Engineer: The target is a LytTR family transcriptional regulator DNA-binding domain-containing protein from Brochothrix thermosphacta: MSKKIRLPCENILYFEKKRRLVIITTLHEVFSPYLTTTEVLKQLDTSFIQIHRSYIINSRYVINSGNNKVTVTDSHEEIINLPIGRTFQQSVKQKLRRL
The starting binder is an antibody Fv: VH: EVQLVESGGGLVQPGGSLRLSCAASGFTFSDAWMNWVRQAPGKGLEWVGEIKTKAKDYTTHYAESVKGRFTISRDDSKNSLYLQMNSLKTEDTAVYYCARGNQPYISLGGDPDDDFPWGQGTTVTVSS VL: DIVMTQTPLSLSVTPGQPASISCKSSQSLGSGYVPTQLNWVLQKPGQSPQRLIYEVSNRDSGVPDRFSGSGSGTDFTLKISRVEAEDVGVYYCMQSLNGLTFGQGTKLEIK

Structure prediction before any mutation:
């Protein structure tokens, strides 16, 4: 009797991989399904950027980025700083410039 | 249970105006892209237009046949979708349906949500 | 604009026999990470349309397994393995990649 949930991508702020779970932080609530990063990426459009082996962000909610971190907000003043992995720095810099 | 109930149809003369409503329940209306679809008597289904969510700035798109004459709007606090029809023509005679749209999503807990019901429709007759 | 073309436009079938409806799109209805957005919709006499199949081959809840969808690229098929009296109506293929666009419809009747 598990409930099926449609989670609109436009409401998602970021994903965090934690062991067997992907933690999905949205505008409304947080979900913790058993998913892989690969499975998540297959369902996302190009507005989502992997910035770390453990983090995928929605570029729509980015308010600041530096060499080592990206700052996202939930539009209600919560500020979330997420690390950029060393191997992701070049791709993140280029993708966020285009946005 | 997802429900869509259209209303506001009626008889109107060419050149007239009419406003249709669609009351939604059983899902988070404010998170859903919405559409109007119509069916002329004895004819197939024809897309009229769409309206997106607040996250997409309520952007609208219309079929060429209705551009400039029809306006789609929504009130998320009332779970309601609207179609303002102006400069009506006899070819606008149809049953009008509202329907949820397709939009990018992540499915959790198995197969995608299959609650894509259509309403029962509301009839618009444009005739002299 | 995406054009959807159905054949045949009318089909008369003896009960218990199979039926097949073809749909062709003017362009691909999916890409890379976007599942193919081809749907089948049934409108029974006097009723509102109801979706039967989404993403080419997935049956909606409550749809009998005698209905099956298949296809790839721009060519798609709906099959009914054994037609029953309750299956009469008009079948539409519908793309949902960009707006909603319908085929002309196939009227299924019982002989």
């Amino acid at each position: 009797m598990s409930k099926k949930i449609r989670l609109p991508c436009e409401n998602i702020l970021y994903f965090e991989k934690k062991r067997r779970l992907v933690i999905i932080t949205t505008l409304h609530e947080v979900f913790s399904p058993y998913l892989t990063t690969t499975e998540v990426l297959k369902q996302l459009d190009t507005s989502f950027i992997q910035i770390h082996r453990s983090y995928i962000i929605n570029s729509r909610y980015v308010i600041n980025s530096g060499n080592n971190k990206v700052t996202v907000t939930d539009s209600h003043e919560e500020i979330i700083n997420l690390p950029i992995g060393r191997t992701f720095q070049q791709s993140v810099k280029q993708k966020l410039r285009r946005l | 249970e997802v429900q869509l109930v259209e209303s506001g149809g009626g008889l109107v003369q060419p050149g007239g105006s009419l406003r249709l409503s669609c009351a939604a329940s059983g899902f988070t209306f404010s998170d859903a892209w919405m559409n109007w679809v119509r069916q002329a008597p004895g004819k197939g289904l024809e897309w009229v237009g769409e309206i997106k969510t607040k996250a997409k700035d309520y952007t609208t798109h219309y079929a060429e046949s209705v551009k400039g004459r029809f306006t789609i709007s929504r009130d998320d606090s009332k779970n309601s979708l609207y179609l303002q029809m102006n400069s009506l023509k006899t070819e606008d005679t149809a049953v009008y349906y509202c329907a949820r749209g397709n939009q990018p999503y992540i499915s959790l807990g198995g197969d995608p949500d299959d609650d894509f019901p259509w309403g029962q429709g509301t009839t618009v007759t444009v005739s002299s | 604009d995406i054009v959807m073309t159905q054949t045949p436009l009318s089909l008369s079938v003896t009960p218990g026999q199979p039926a097949s409806i073809s749909c062709k799109s003017s362009q691909s209805l999916g890409s890379g990470y976007v599942p193919t957005q081809l749907n089948w919709v049934l409108q029974k006499p006097g009723q509102s349309p109801q979706r039967l199949i989404y993403e080419v081959s997935n049956r909606d809840s409550g749809v009998p397994d005698r209905f099956s969808g298949s296809g790839s690229g721009t060519d798609f098929t709906l099959k009914i393995s054994r037609v029953e009296a309750e299956d009469v109506g008009v079948y539409y293929c519908m793309q949902s990649l960009n707006g909603l666009t319908f085929g002309q419809g196939t009227k299924l009747e019982i002989k």
Where do they meet?

Analyst: CDR-H3 pairs with the target's backbone at Ile5, Leu7 and Cys9 and reaches nearby hydrophobic side chains, while CDR-H1 and CDR-H2 meet a polar patch around target Glu10. Binder residues carry HC (heavy chain) or LC (light chain), unprefixed residues are the target's, and numbering is sequential along each chain. All structures and outcomes here are computational predictions judged at the interface, not measurements.

Engineer: Does HC Leu108Met improve on the starting template?

Analyst: No, predicted binding declines. In CDR-H3, HC Leu108 forms a backbone hydrogen bond with Ile5 and rests against Leu7, Phe31 and Pro33. The mutant cannot be placed reliably; flexible methionine may fit this patch less snugly than branched leucine.

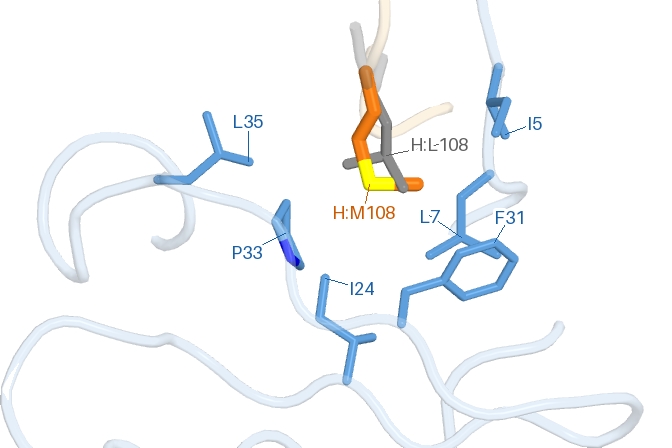
HC Leu108Met, old side chain gray and new orange, with target residues including Leu7, Phe31 and Pro33 in blue. Throughout, dashed lines are the polar contacts of just the one model drawn; the description keeps to bonds found in a majority of the models.

Engineer: Is HC Leu108Gly favourable?

Analyst: No, it is predicted to be unfavourable, and its pose is uncertain. Glycine removes the hydrophobic side chain and probably loosens the backbone that pairs with Ile5.

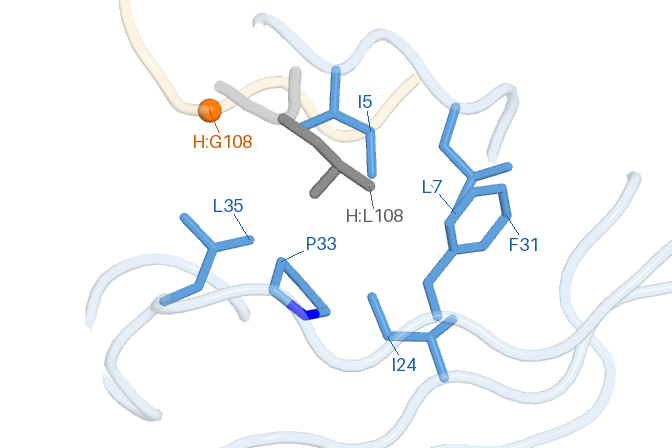
HC Leu108Gly with target Ile5, Leu7, Phe31 and Pro33.

Engineer: Sum up the effect of HC Asp31Thr.

Analyst: A predicted decline. The CDR-H1 aspartate hydrogen-bonds to Asn11. Neutral, branched threonine may meet that amide poorly, though no dependable structure shows it.

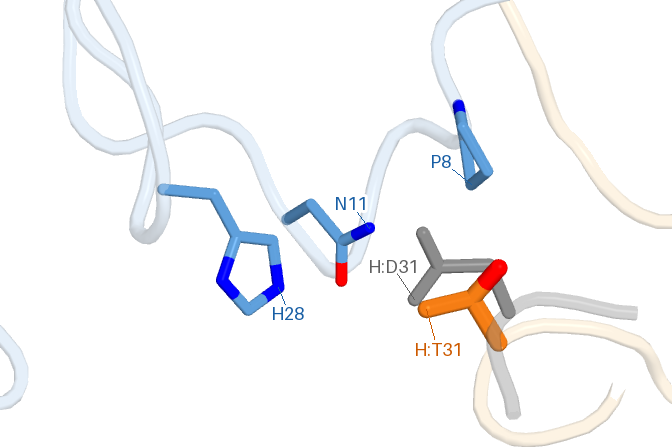
HC Asp31Thr with target Pro8, Asn11 and His28.

Engineer: Do HC Asp31His and HC Trp33His together improve binding?

Analyst: No, computed binding falls. The original CDR-H1 residues hydrogen-bond to Asn11 and Glu10, respectively. Histidines may miss that geometry, but their placement is unresolved and neither mutation can be blamed alone.

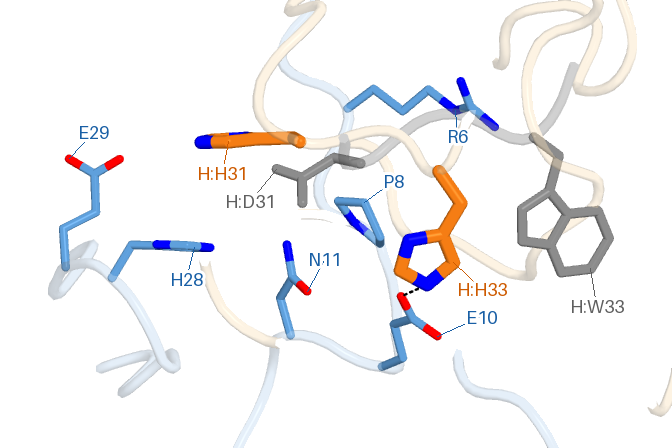
HC Asp31His and HC Trp33His with target Glu10, Asn11 and His28.

Engineer: Is HC Tyr105Trp with LC Tyr33Phe a favourable change?

Analyst: No, the prediction is unfavourable. HC Tyr105 lies against Arg6, and LC Tyr33, in CDR-L1, against Lys42. One ring grows and the other loses its hydroxyl; without a trustworthy pose, either could be responsible.

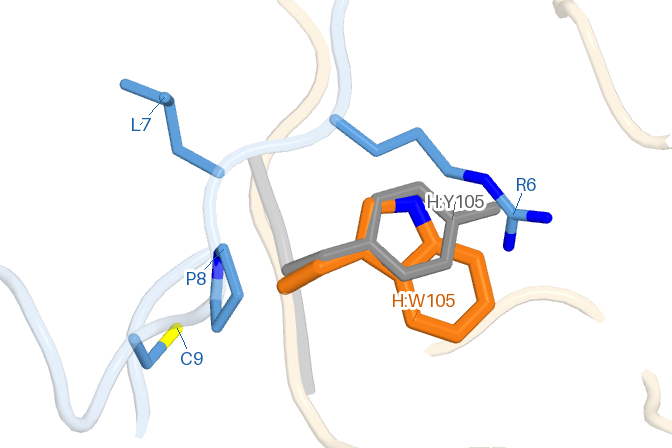
HC Tyr105Trp with target Arg6, Leu7 and Pro8.

Engineer: Briefly, what is the consequence of HC Arg100Gln?

Analyst: Essentially none is predicted. Glutamine removes a CDR-H3 positive charge near Arg6 but finds no lasting partner. HC Asp57 gains a salt bridge with Arg60, HC Gln103 a hydrogen bond to Glu10, and LC Tyr33 contact with Gln43. HC Lys56 no longer sits near the like charge of Arg60, while HC Ile106 loses Leu44. These shifts may cancel, and the template stays.

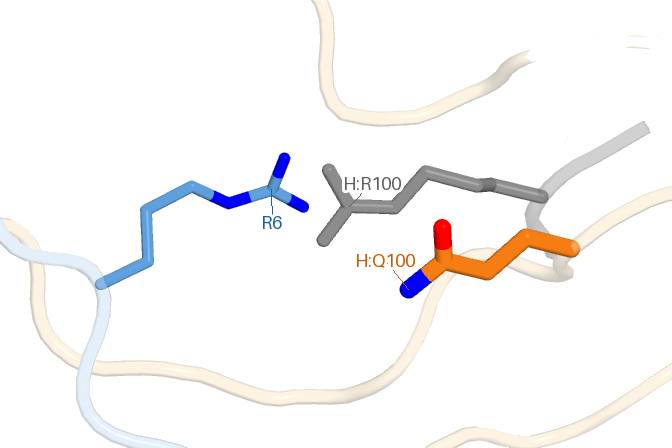
HC Arg100Gln with target Arg6.

Engineer: Does HC Thr53Lys bind better than the template?

Analyst: No, modelled binding weakens. This CDR-H2 threonine touches Glu10 and hydrogen-bonds to it. Lysine offers a complementary charge but may be too long, and the mutant's arrangement is uncertain.

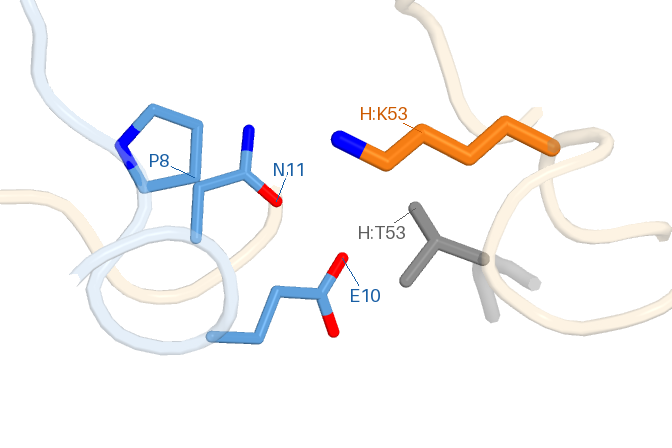
HC Thr53Lys with target Pro8, Glu10 and Asn11.

Engineer: Is HC Thr53Asn favourable?

Analyst: No, strongly unfavourable in the prediction, with no reliable pose. Asparagine can also donate hydrogen bonds, so the Glu10 contact seems to depend on threonine's shape and hydroxyl position.

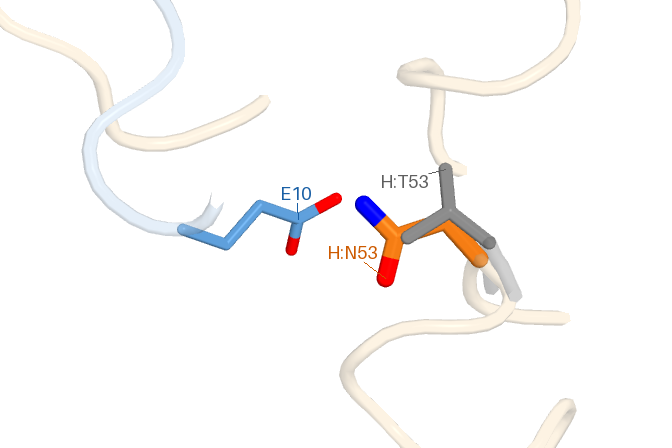
HC Thr53Asn laid onto the template's pose, with target Glu10.

Engineer: Give the short verdict on HC Asp31Asn with HC Tyr105Glu.

Analyst: A computed decline. The pair removes a charge beside Asn11 and the ring against Arg6. Glutamate could in principle attract that arginine, but the complex is too uncertain to show this, and the two effects cannot be separated.

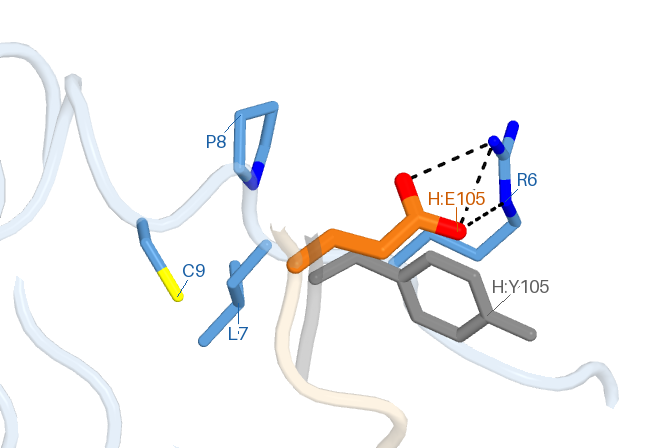
HC Tyr105Glu with target Arg6, Leu7 and Pro8.

Engineer: Does HC Ile106Phe improve binding?

Analyst: Yes, predicted binding improves. This CDR-H3 isoleucine pairs with the Leu7 backbone and touches Phe15, Gln43 and Leu44. Phenylalanine keeps all that and reaches Ile12, Ile24, Leu35 and Val40, apparently filling a hydrophobic pocket more completely. HC Ser107 also gains a backbone hydrogen bond to Gln43. This mutant becomes the template.

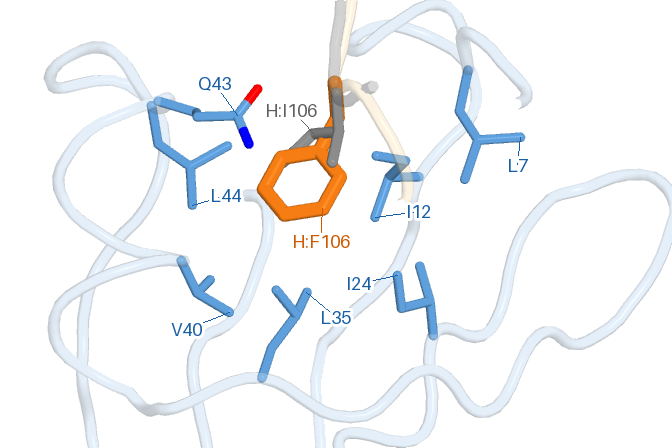
HC Ile106Phe with target Ile12, Ile24, Leu35 and Val40.

Engineer: Is HC Pro104Ile a favourable mutation?

Analyst: No, it is predicted to be highly unfavourable. The CDR-H3 proline nestles against Cys9, and their backbones hydrogen-bond. Its ring may hold the loop in shape for that pairing; the isoleucine mutant has no well-defined placement.

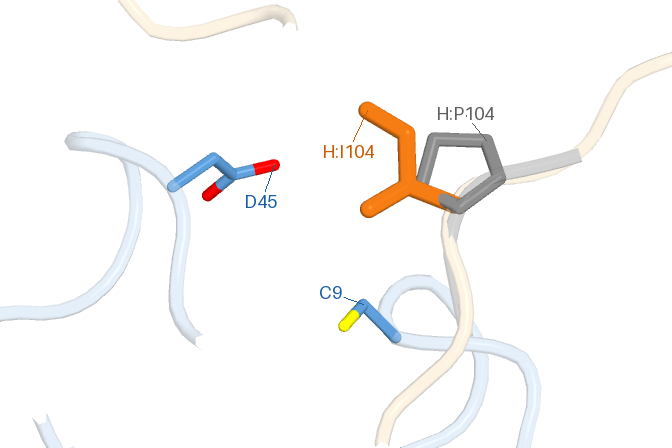
HC Pro104Ile with target Cys9 and Asp45.

Engineer: Sum up HC Phe106Ser.

Analyst: A large predicted decline. No dependable pose emerges, but small, polar serine presumably leaves the ring's hydrophobic pocket empty.

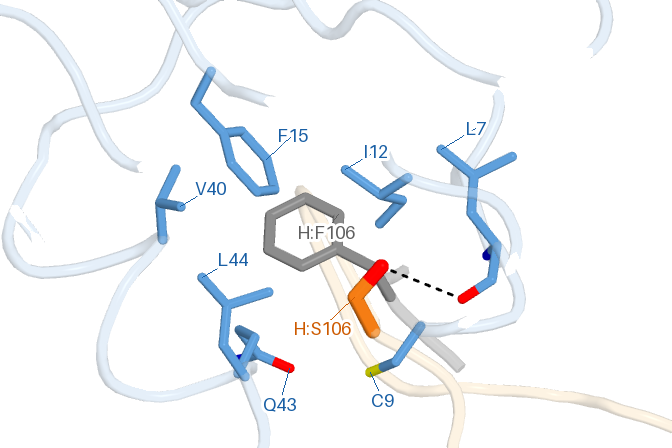
HC Phe106Ser with target Ile12, Phe15, Val40 and Leu44.

Engineer: Do HC Lys56Ser and HC Asp114Glu improve on the template?

Analyst: Yes, modelled binding improves. In CDR-H2, serine hydrogen-bonds to Glu10, where lysine only leans against it. In CDR-H3, aspartate just grazes Arg6, whereas glutamate forms a salt bridge, probably through its extra reach. Either or both may explain the gain, and both enter the template.

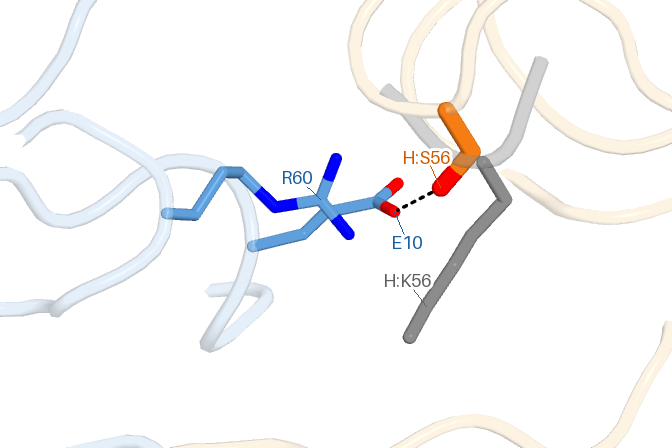
HC Lys56Ser with target Glu10 and Arg60.

Engineer: Is HC Ala55Pro favourable?

Analyst: Yes, the prediction is favourable, and it joins the template. Both residues touch Glu10 and make a backbone hydrogen bond to Arg60, so the contacts do not explain the gain. Proline may stiffen CDR-H2 in a suitable shape.

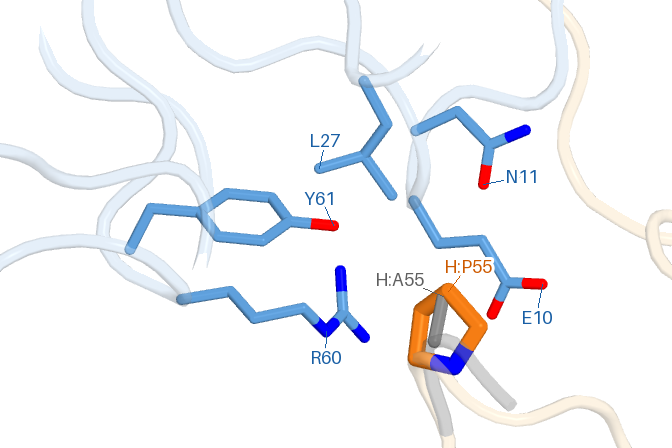
HC Ala55Pro with target Glu10, Arg60 and Tyr61.

Engineer: In brief, what does the reversion HC Phe106Ile do?

Analyst: Computed binding drops sharply. Isoleucine keeps the Leu7 backbone bond and touches Ile12, Phe15 and Gln43, but loses Ile24, Leu35, Val40 and Leu44. HC Pro55 also loses its bond to Arg60. This supports the idea that the pocket needs filling.

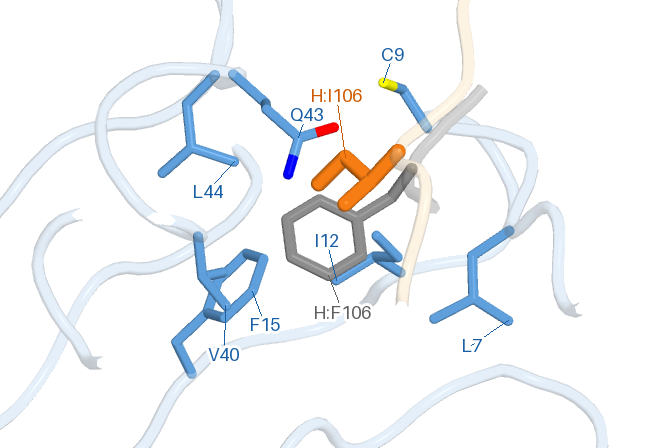
HC Phe106Ile with target Leu7, Ile12, Phe15 and Gln43.

Engineer: Does HC Ala32Ser improve binding?

Analyst: No, predicted binding is on a par, so the template stays. Neither residue at this CDR-H1 position consistently touches the target, which probably leaves the hydroxyl little to contribute.

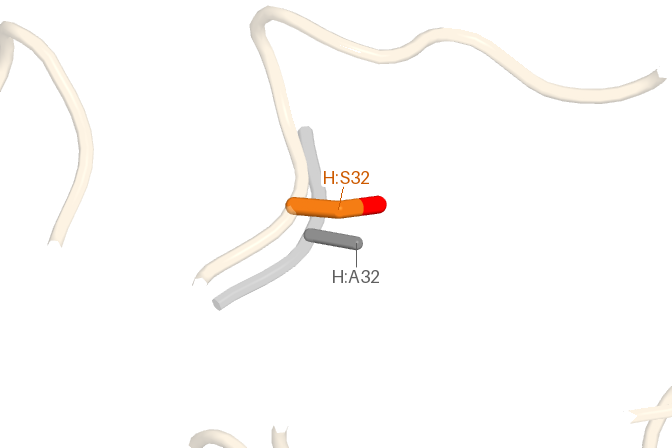
HC Ala32Ser, with no target residue close enough to draw.

Engineer: Is HC Thr53Lys with HC Gly110Asp favourable?

Analyst: No, it is modelled as unfavourable. Lysine lies against Glu10 and hydrogen-bonds to Asn11, giving up threonine's bond to Glu10. HC Gln103 gains contact with Pro8 but loses its own Glu10 bond, and HC Pro55 loses its bond to Arg60. In CDR-H3, glycine brushes Lys4, while aspartate finds no stable partner. Lysine is suspect given its decline alone on the starting template, but aspartate may contribute.

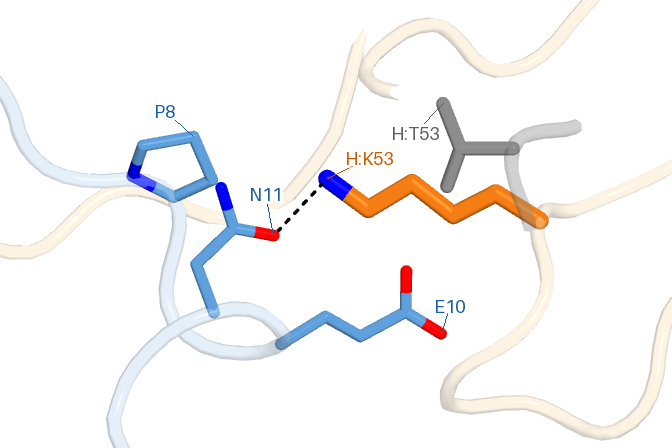
HC Thr53Lys with target Pro8, Glu10 and Asn11.

Engineer: Which design is best overall?

Analyst: The template carrying HC Ala55Pro, HC Lys56Ser, HC Ile106Phe and HC Asp114Glu. Its interface is confidently modelled, and it is predicted to bind far better than the start: VH: EVQLVESGGGLVQPGGSLRLSCAASGFTFSDAWMNWVRQAPGKGLEWVGEIKTKPSDYTTHYAESVKGRFTISRDDSKNSLYLQMNSLKTEDTAVYYCARGNQPYFSLGGDPDEDFPWGQGTTVTVSS VL: DIVMTQTPLSLSVTPGQPASISCKSSQSLGSGYVPTQLNWVLQKPGQSPQRLIYEVSNRDSGVPDRFSGSGSGTDFTLKISRVEAEDVGVYYCMQSLNGLTFGQGTKLEIK

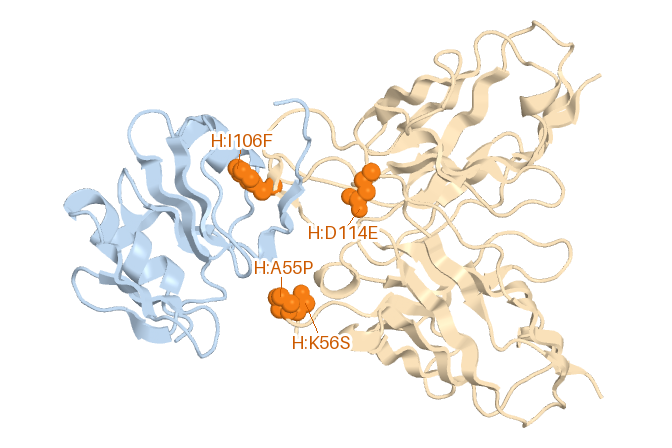
The final complex, target pale blue and binder pale orange, with side chains that differ from the start as orange spheres.

Engineer: What does this target want from a binder?

Analyst: The predictions favour a CDR-H3 paired with the target's backbone, with proline at HC 104 against Cys9, phenylalanine at HC 106 filling the hydrophobic pocket, and leucine at HC 108 against Phe31 and Pro33. Around Glu10 and Asn11, they favour well-placed hydrogen bonds from HC Asp31 and HC Thr53, with proline at HC 55. HC Trp33 and HC Ser56 bonding to Glu10, and HC Tyr105 and HC Glu114 meeting Arg6, also appear useful, though that evidence comes from paired mutations.

The predictions argue against shrinking HC Phe106, replacing HC Pro104 or HC Leu108, and lengthening HC Thr53, even when the new charge looks complementary.